# A minibinder against a MaoC-like domain-containing protein

An arginine on a helix of the target, a MaoC-like domain-containing protein, met the starting binder in two ways: through hydrogen bonds involving backbone, and through packing against aliphatic side chains. The binder was a 78-residue miniprotein. All structures and binding effects described here were computed, not measured, and may be mistaken.

Target: MTTMLSPAVGDSLPEFTRTTDFAHWNRYAAVNDEFVPIHMDEEAGRAAGYSGAFGMGNLQWAYLHNLVRDWLGGAGRIVSLRCQFRAVNTRGMTVCARGTVTAVRVEDGVRLVDLDVWTEDQDGNQIAPGKAVVELD

Starting binder: ERYQVITYTDEDGKERSVVLPVPDPEDEKDAEEMGRLAEILSSEEIIELAERKLKGYPKEVREFILSNLRKYLKPELQ

In silico complex, binder last:
């Protein structure tokens, strides 16, 4: 049975939280064909001129999709999701993905929901702000 | 298709460079699915997947990446 979703402007999405380290980054690299050593290996990060390795931006983008899908369930589909990478994901950082409903609208008989979405660290520092649009069934 | 140049130190301490493709994650469904798969697959399944995806890579790069994956995904064997 599909759960009925009744979003309202101002609703907060259930948060999506992960504490990440090299295992998370290496697993994602393998799944996404993103074999970029600066995201996978500490010494590769240092050789490239960083203080060490750091998480890939595409993982933040994937986490924002997971946030929205967990909220949406089977009630619709993600039409678009975009974000900016304002800070890096470092080892042991707790990444908190969050979102709010900013509009509920109808276009050509299709029900749409606009969302603000973002990731932040455990101290509330912004990592990747963005926006999403979903279509309700 | 995008590419990057990767510099690494081989087993003999020599600095080496290789060109590797970088995928362009354009599909919202793929992004969500990949995030889930990275969490759901076992370490063995991830390593097997990587072995398959790396078949077209130079041997030195393949061995480096697989060694790195084993180091972080199966640390009990280190």
């Amino acid at each position: 049975m599909t759960t009925m979703l009744s979003p309202a402007v101002g609703d907060s999405l259930p948060e999506f939280t992960r504490t990440t380290d090299f295992a998370h980054w290496n697993r994602y690299a393998a799944v996404n064909d993103e074999f970029v050593p600066i995201h996978m290996d500490e010494e590769a990060g240092r050789a490239a001129g960083y203080s060490g390795a750091f998480g890939m931006g595409n993982l933040q983008w994937a986490y924002l999709h997971n946030l929205v899908r967990d909220w949406l369930g089977g009630a619709g589909r993600i039409v678009s999701l975009r974000c900016q990478f304002r800070a890096v994901n470092t080892r042991g950082m707790t990444v908190c993905a969050r979102g709010t409903v900013t509009a509920v609208r109808v276009e050509d008989g299709v029900r749409l929901v606009d969302l603000d979405v973002w990731t932040e660290d455990q101290d509330g520092n912004q990592i990747a702000p963005g926006k999403a649009v979903v279509e309700l069934d | 298709e995008r590419y990057q140049v990767i510099t690494y130190t081989d087993e003999d301490g020599k600095e080496r460079s290789v060109v590797l493709p970088v995928p362009d994650p354009e599909d919202e469904k793929d992004a969500e699915e990949m995030g889930r798969l990275a969490e759901i697959l076992s370490s063995e399944e991830i390593i097997e997947l990587a072995e398959r995806k790396l078949k077209g890579y130079p041997k030195e790069v393949r061995e480096f990446i697989l060694s790195n994956l084993r180091k972080y995904l199966k640390p009990e064997l280190q």

That arginine, target Arg27, shared the site with the hydrophobic Val31, Phe35, Pro37 and Trp61 and the acidic Asp33. Each mutant of the binder was built on the best design so far, and its edits were carried forward only if predicted binding improved.

## Mutant 1

On a first computed look, leucine 41 to asparagine seemed to hurt binding severely. Leu41, in a binder loop, had made a backbone hydrogen bond with target Arg27; the mutant could not be placed reliably. Since asparagine offers the same backbone groups, the leucine side chain may have held the loop in shape.

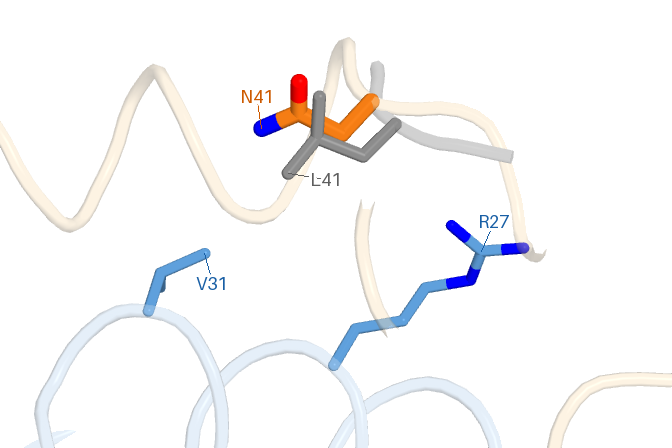
Leucine 41 (gray) to asparagine (orange), with target Arg27 and Val31 (blue). Only one of the repeated predictions is pictured each time, with dashes for its possible hydrogen bonds; only those that persist from model to model count as bonds in the text.

## Mutant 2

According to the prediction, the leucine 54 to tyrosine mutant bound worse than the best design so far. On the binder's second helix, Tyr54 kept leucine's contact with target Phe35 and added a hydrogen bond to target Asp33. Binder Ala50 lost Phe35, however, and binder Leu69 traded target Met40 for Phe35. The larger ring perhaps cost more in packing than its hydroxyl repaid.

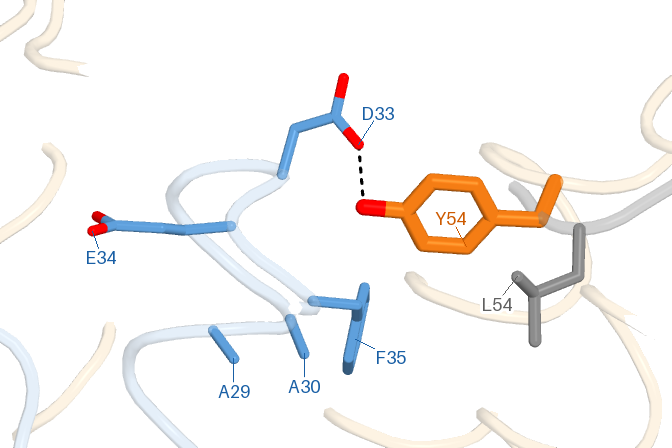
Leucine 54 to tyrosine, with target Asp33, Glu34 and Phe35.

## Mutant 3

Computed against the best design so far, glutamine 4 to asparagine with isoleucine 65 to valine left binding about level, and was not kept. Position 4, on the binder's first strand, lost its glancing contact with target Phe35 and Val36. On the third helix, the shorter Val65 retained target Phe35 but not Met40. The lost contacts apparently contributed little.

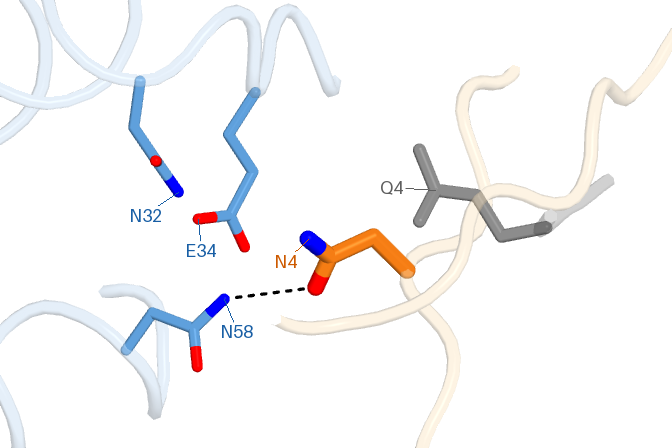
Glutamine 4 to asparagine, the old binder overlaid on the new pose, with target Asn32, Glu34 and Asn58.

## Mutant 4

With alanine 38 to phenylalanine in place, the modelled binder engaged the target far worse than the best design so far. Ala38, on the binder's first helix, had rested against target Tyr28 and made a backbone hydrogen bond with Arg27. No dependable complex emerged, suggesting room for a methyl group but not a ring.

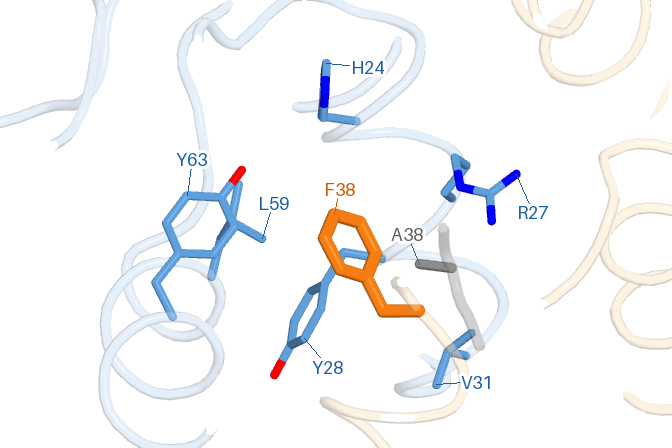
Alanine 38 to phenylalanine, with target Arg27, Tyr28 and Tyr63.

## Mutant 5

When the binder underwent arginine 36 to asparagine and tyrosine 72 to leucine, its complex was predicted to form less readily. First-helix Arg36 had only brushed target Asn66, whereas Asn36 hydrogen-bonded to target Arg69. In a binder loop, Leu72 kept target Phe22 and added Met40. Yet the binder shifted, parting its Pro25 from target Trp61 and its Ala31 from target His65, which may have outweighed the local gains.

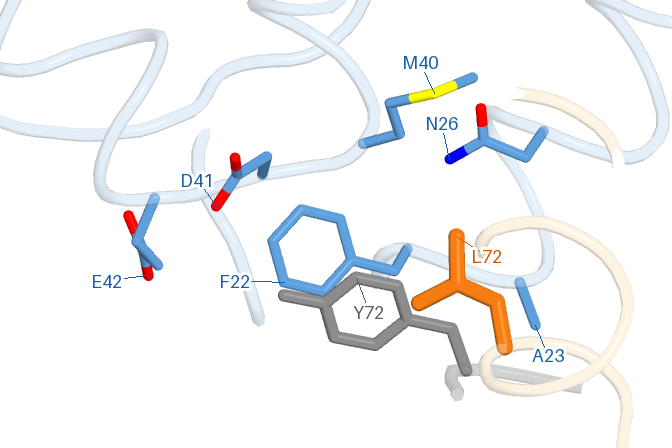
Tyrosine 72 to leucine, with target Phe22, Asn26 and Met40.

## Mutant 6

Proline 23 to histidine with leucine 41 to glutamate seemed, in the calculation, to damage binding badly. These binder loop residues had contacted target Asp33 and Arg27 respectively, and the mutant found no convincing position. Another polar replacement for Leu41 could account for this, although the histidine's share was not isolated.

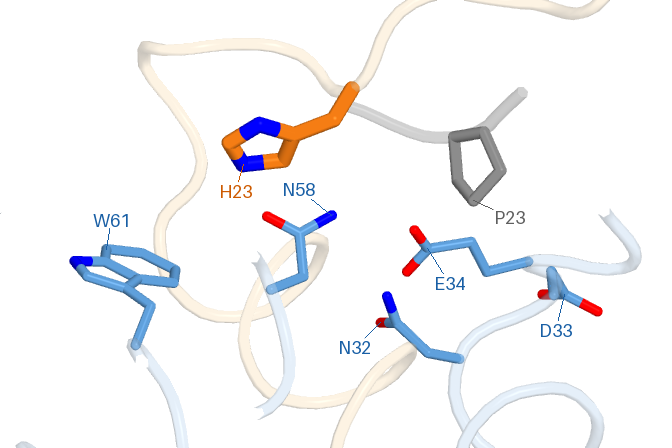
Proline 23 to histidine, overlaid on the earlier pose, with target Asp33, Asn58 and Trp61.

## Mutant 7

The mutant combining proline 25 to valine and alanine 50 to glutamate was predicted to bind worse than the best design so far. Val25 preserved the binder loop's contact with target Trp61. Second-helix Glu50 kept target Phe35 and reached Ala30, but brought its negative charge near target Asp33. Repulsion was a plausible cause, as was the separation of binder Ile46 from target Arg27.

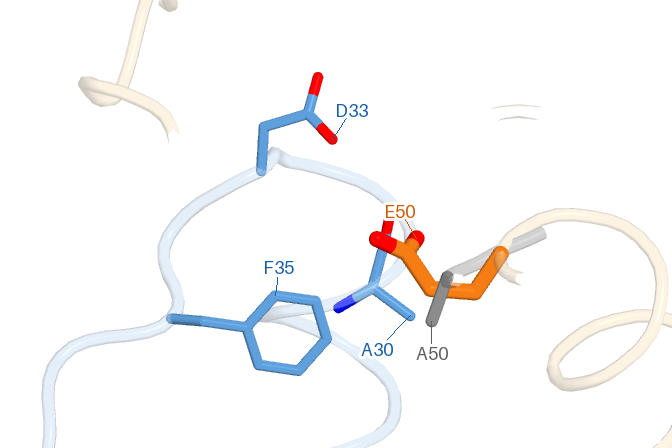
Alanine 50 to glutamate, with target Ala30, Asp33 and Phe35.

## Mutant 8

For leucine 37 to glycine with leucine 49 to methionine, the computed effect on binding was negative. The leucines, from the binder's first and second helices, had both covered target Val31. Met49 still did, adding target Ala30, but Gly37 and binder Met34 no longer held the valine. Thinner hydrophobic cover, or glycine's tendency to loosen helices, may have been responsible.

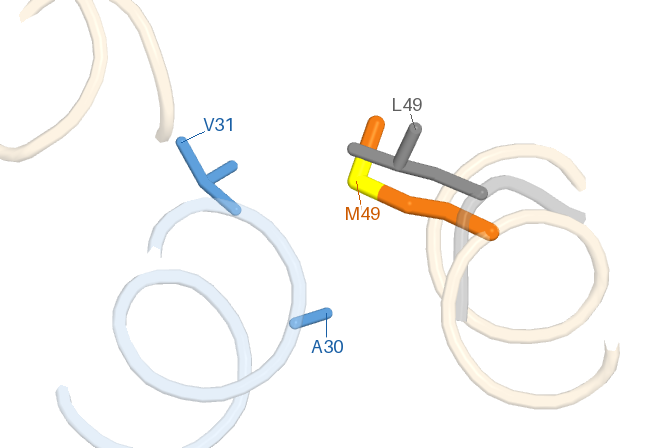
Leucine 49 to methionine, with target Ala30 and Val31.

## Mutant 9

With glutamate 32 to histidine and isoleucine 46 to aspartate in place, predicted engagement fell far below that of the best design so far. First-helix Glu32 had lain against target Arg69, and second-helix Ile46 against target Arg27; the mutant's placement was uncertain. Aspartate might seem a natural partner for arginine, but nonpolar packing may have mattered more. Neither edit was tested alone.

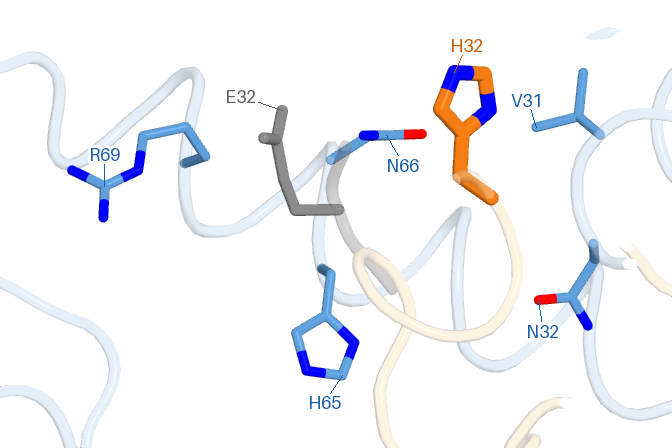
Glutamate 32 to histidine, overlaid on the earlier pose, with target His65, Asn66 and Arg69.

## Mutant 10

After alanine 38 to arginine and serine 43 to proline, the complex was expected to form far less readily. No trustworthy arrangement remained. Arginine probably overfilled the space beside target Tyr28, while proline may have distorted the binder's second helix, where Ser43 had grazed target Arg27.

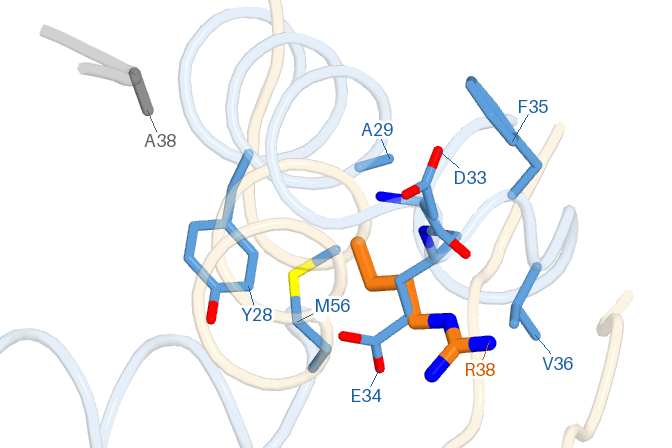
Alanine 38 to arginine, overlaid on the earlier pose, with target Tyr28, Asp33 and Phe35.

## Mutant 11

Glutamine 4 to tyrosine with phenylalanine 64 to tyrosine seemed to help predicted binding, and both edits were carried forward. Where glutamine had hardly reached the target, binder Tyr4 lay against target Val36 and Pro37. Third-helix Tyr64 kept Pro37 and, now bearing a hydroxyl, hydrogen-bonded to target Asp41. Binder Pro23 also gained a backbone hydrogen bond with target Asn58. Either tyrosine, or both, could have supplied the benefit.

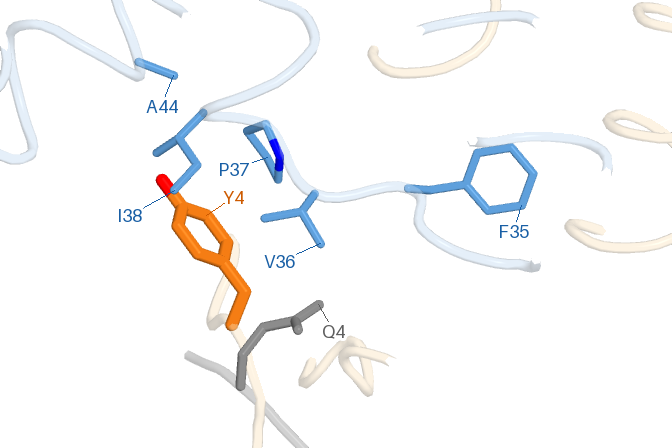
Glutamine 4 to tyrosine, with target Phe35, Val36 and Pro37.

## Mutant 12

According to the prediction, the valine 19 to proline mutant bound better than the best design so far, and so replaced it. Neither residue, on the binder's second strand, touched the target consistently, and binder Lys53 lost its salt bridge with target Asp33. The contacts did not explain the gain.

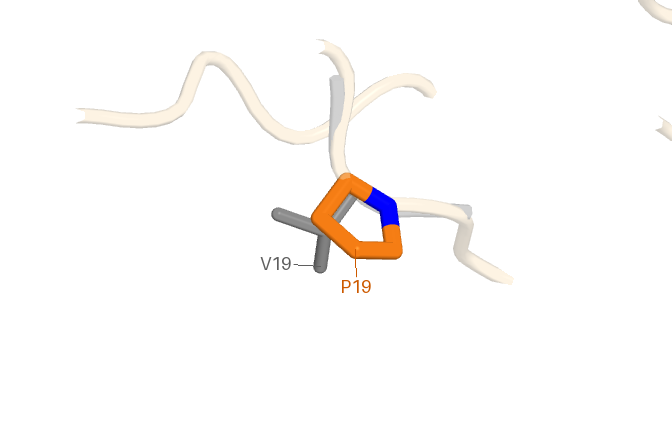
Valine 19 to proline, with no target residue near enough to draw.

## Mutant 13

Computed against the best design so far, alanine 38 to tryptophan with leucine 49 to tryptophan was strongly negative for binding. The original residues had met target Tyr28 and Val31 respectively; the mutant had no well-defined seat. Crowding at binder position 38 would fit tryptophan, arginine and phenylalanine alike, leaving the effect of Trp49 unknown.

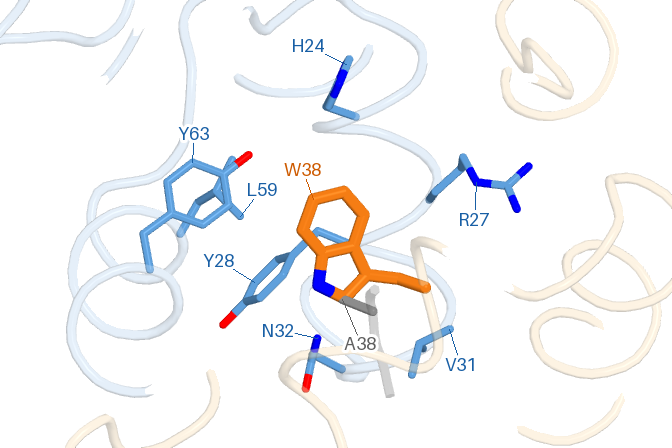
Alanine 38 to tryptophan, with target Arg27, Tyr28 and Val31.

## Mutant 14

With valine 22 to isoleucine and lysine 53 to arginine in place, the target was engaged better in the model, and both edits were kept. Binder loop residue 22 still only skimmed target Glu34 and Val36. Second-helix Arg53 preserved lysine's hydrogen bonds to the target backbone at Ala30 and Val31 and its contact with Asp33, while adding Phe35. Binder Tyr72 gained a backbone hydrogen bond with target Asn26. Arginine's flat guanidinium suits an aromatic neighbour, though its contribution was not separated from isoleucine's.

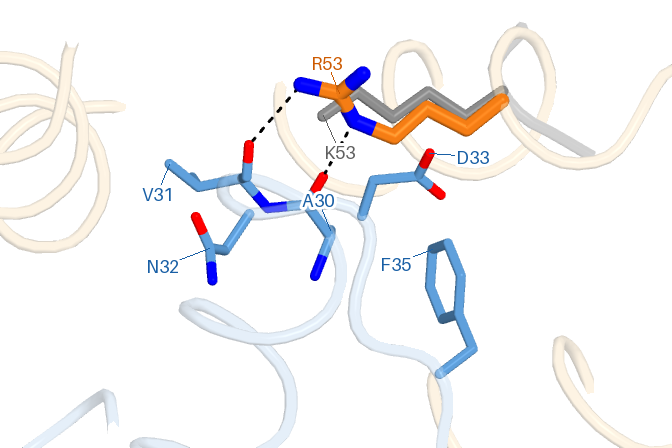
Lysine 53 to arginine, with target Ala30, Val31, Asp33 and Phe35.

## Mutant 15

When the binder underwent glutamate 28 to asparagine and methionine 34 to alanine, its complex was predicted to form about as readily, and the edits were dropped. Loop residue 28 exchanged a faint contact with target Asn32 for packing against Trp61, while first-helix residue 34 largely withdrew from target Val31. Gain and loss may have cancelled.

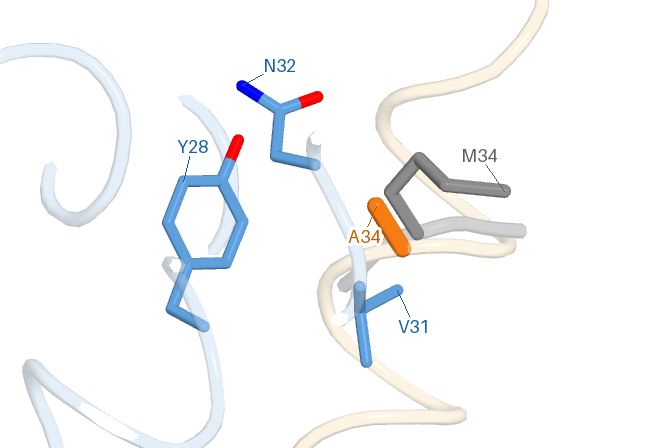
Methionine 34 to alanine, with target Tyr28, Val31 and Asn32.

## Mutant 16

Tyrosine 4 to lysine with proline 25 to serine seemed to hurt modelled binding. Binder Tyr4 had covered target Val36 and Pro37, and binder Pro25 had met target Asn58 and Trp61. Neither polar replacement held a lasting contact, and the binder shifted, touching target Phe85 and Val88 through other residues. One or both rings had probably helped fix its position.

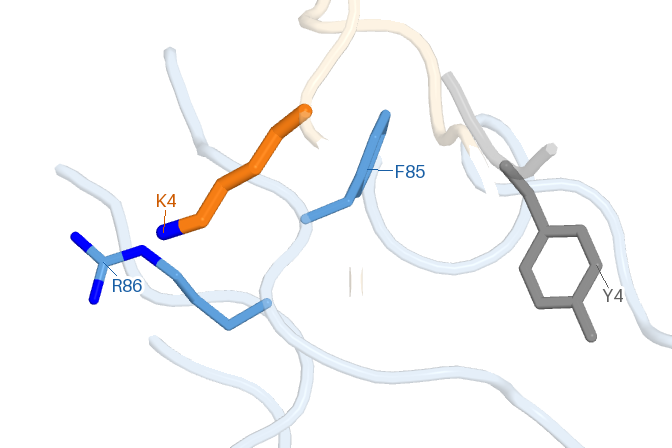
Tyrosine 4 to lysine, the old binder overlaid on the new pose, with target Phe85 and Arg86.

## The resulting design

Mutant 14 was the best overall, predicted to bind far better than the start. It carried glutamine 4 to tyrosine, valine 19 to proline, valine 22 to isoleucine, lysine 53 to arginine and phenylalanine 64 to tyrosine.

Final binder: ERYYVITYTDEDGKERSVPLPIPDPEDEKDAEEMGRLAEILSSEEIIELAERRLKGYPKEVREYILSNLRKYLKPELQ

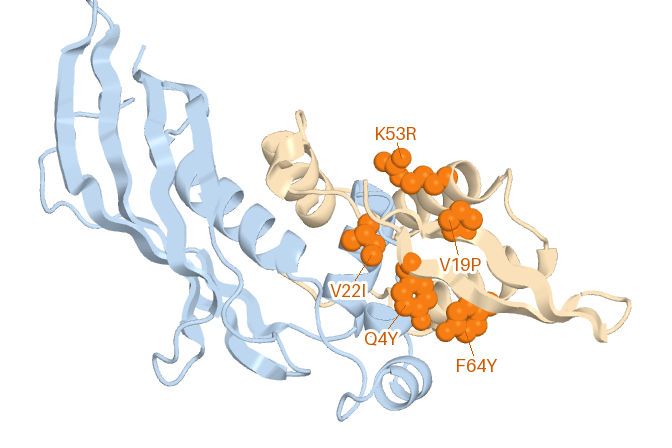
The final complex, with the target pale blue, the binder pale orange and side chains that differ from the start as orange spheres.

## What the target wanted

Around target Arg27 and Tyr28, the predictions favored a binder with a small alanine at 38 and aliphatic residues at 41 and 46. They favored leucines at 37 and 49 over target Val31, and Ala50, Leu54 and a hydrogen-bonding Arg53 beside target Phe35. Tyrosines at 4 and 64 suited target Val36, Pro37 and Asp41, as proline at 25 suited target Trp61; proline at 19 helped without steady contact. Many of these preferences rested on paired edits.

The changes to avoid were, above all, bulk at binder position 38 and polar residues at 41, and more tentatively acidic residues at 46 or 50 and glycine at 37. An added hydrogen bond did not improve predicted binding in mutants 2 and 5, where surrounding packing was disturbed.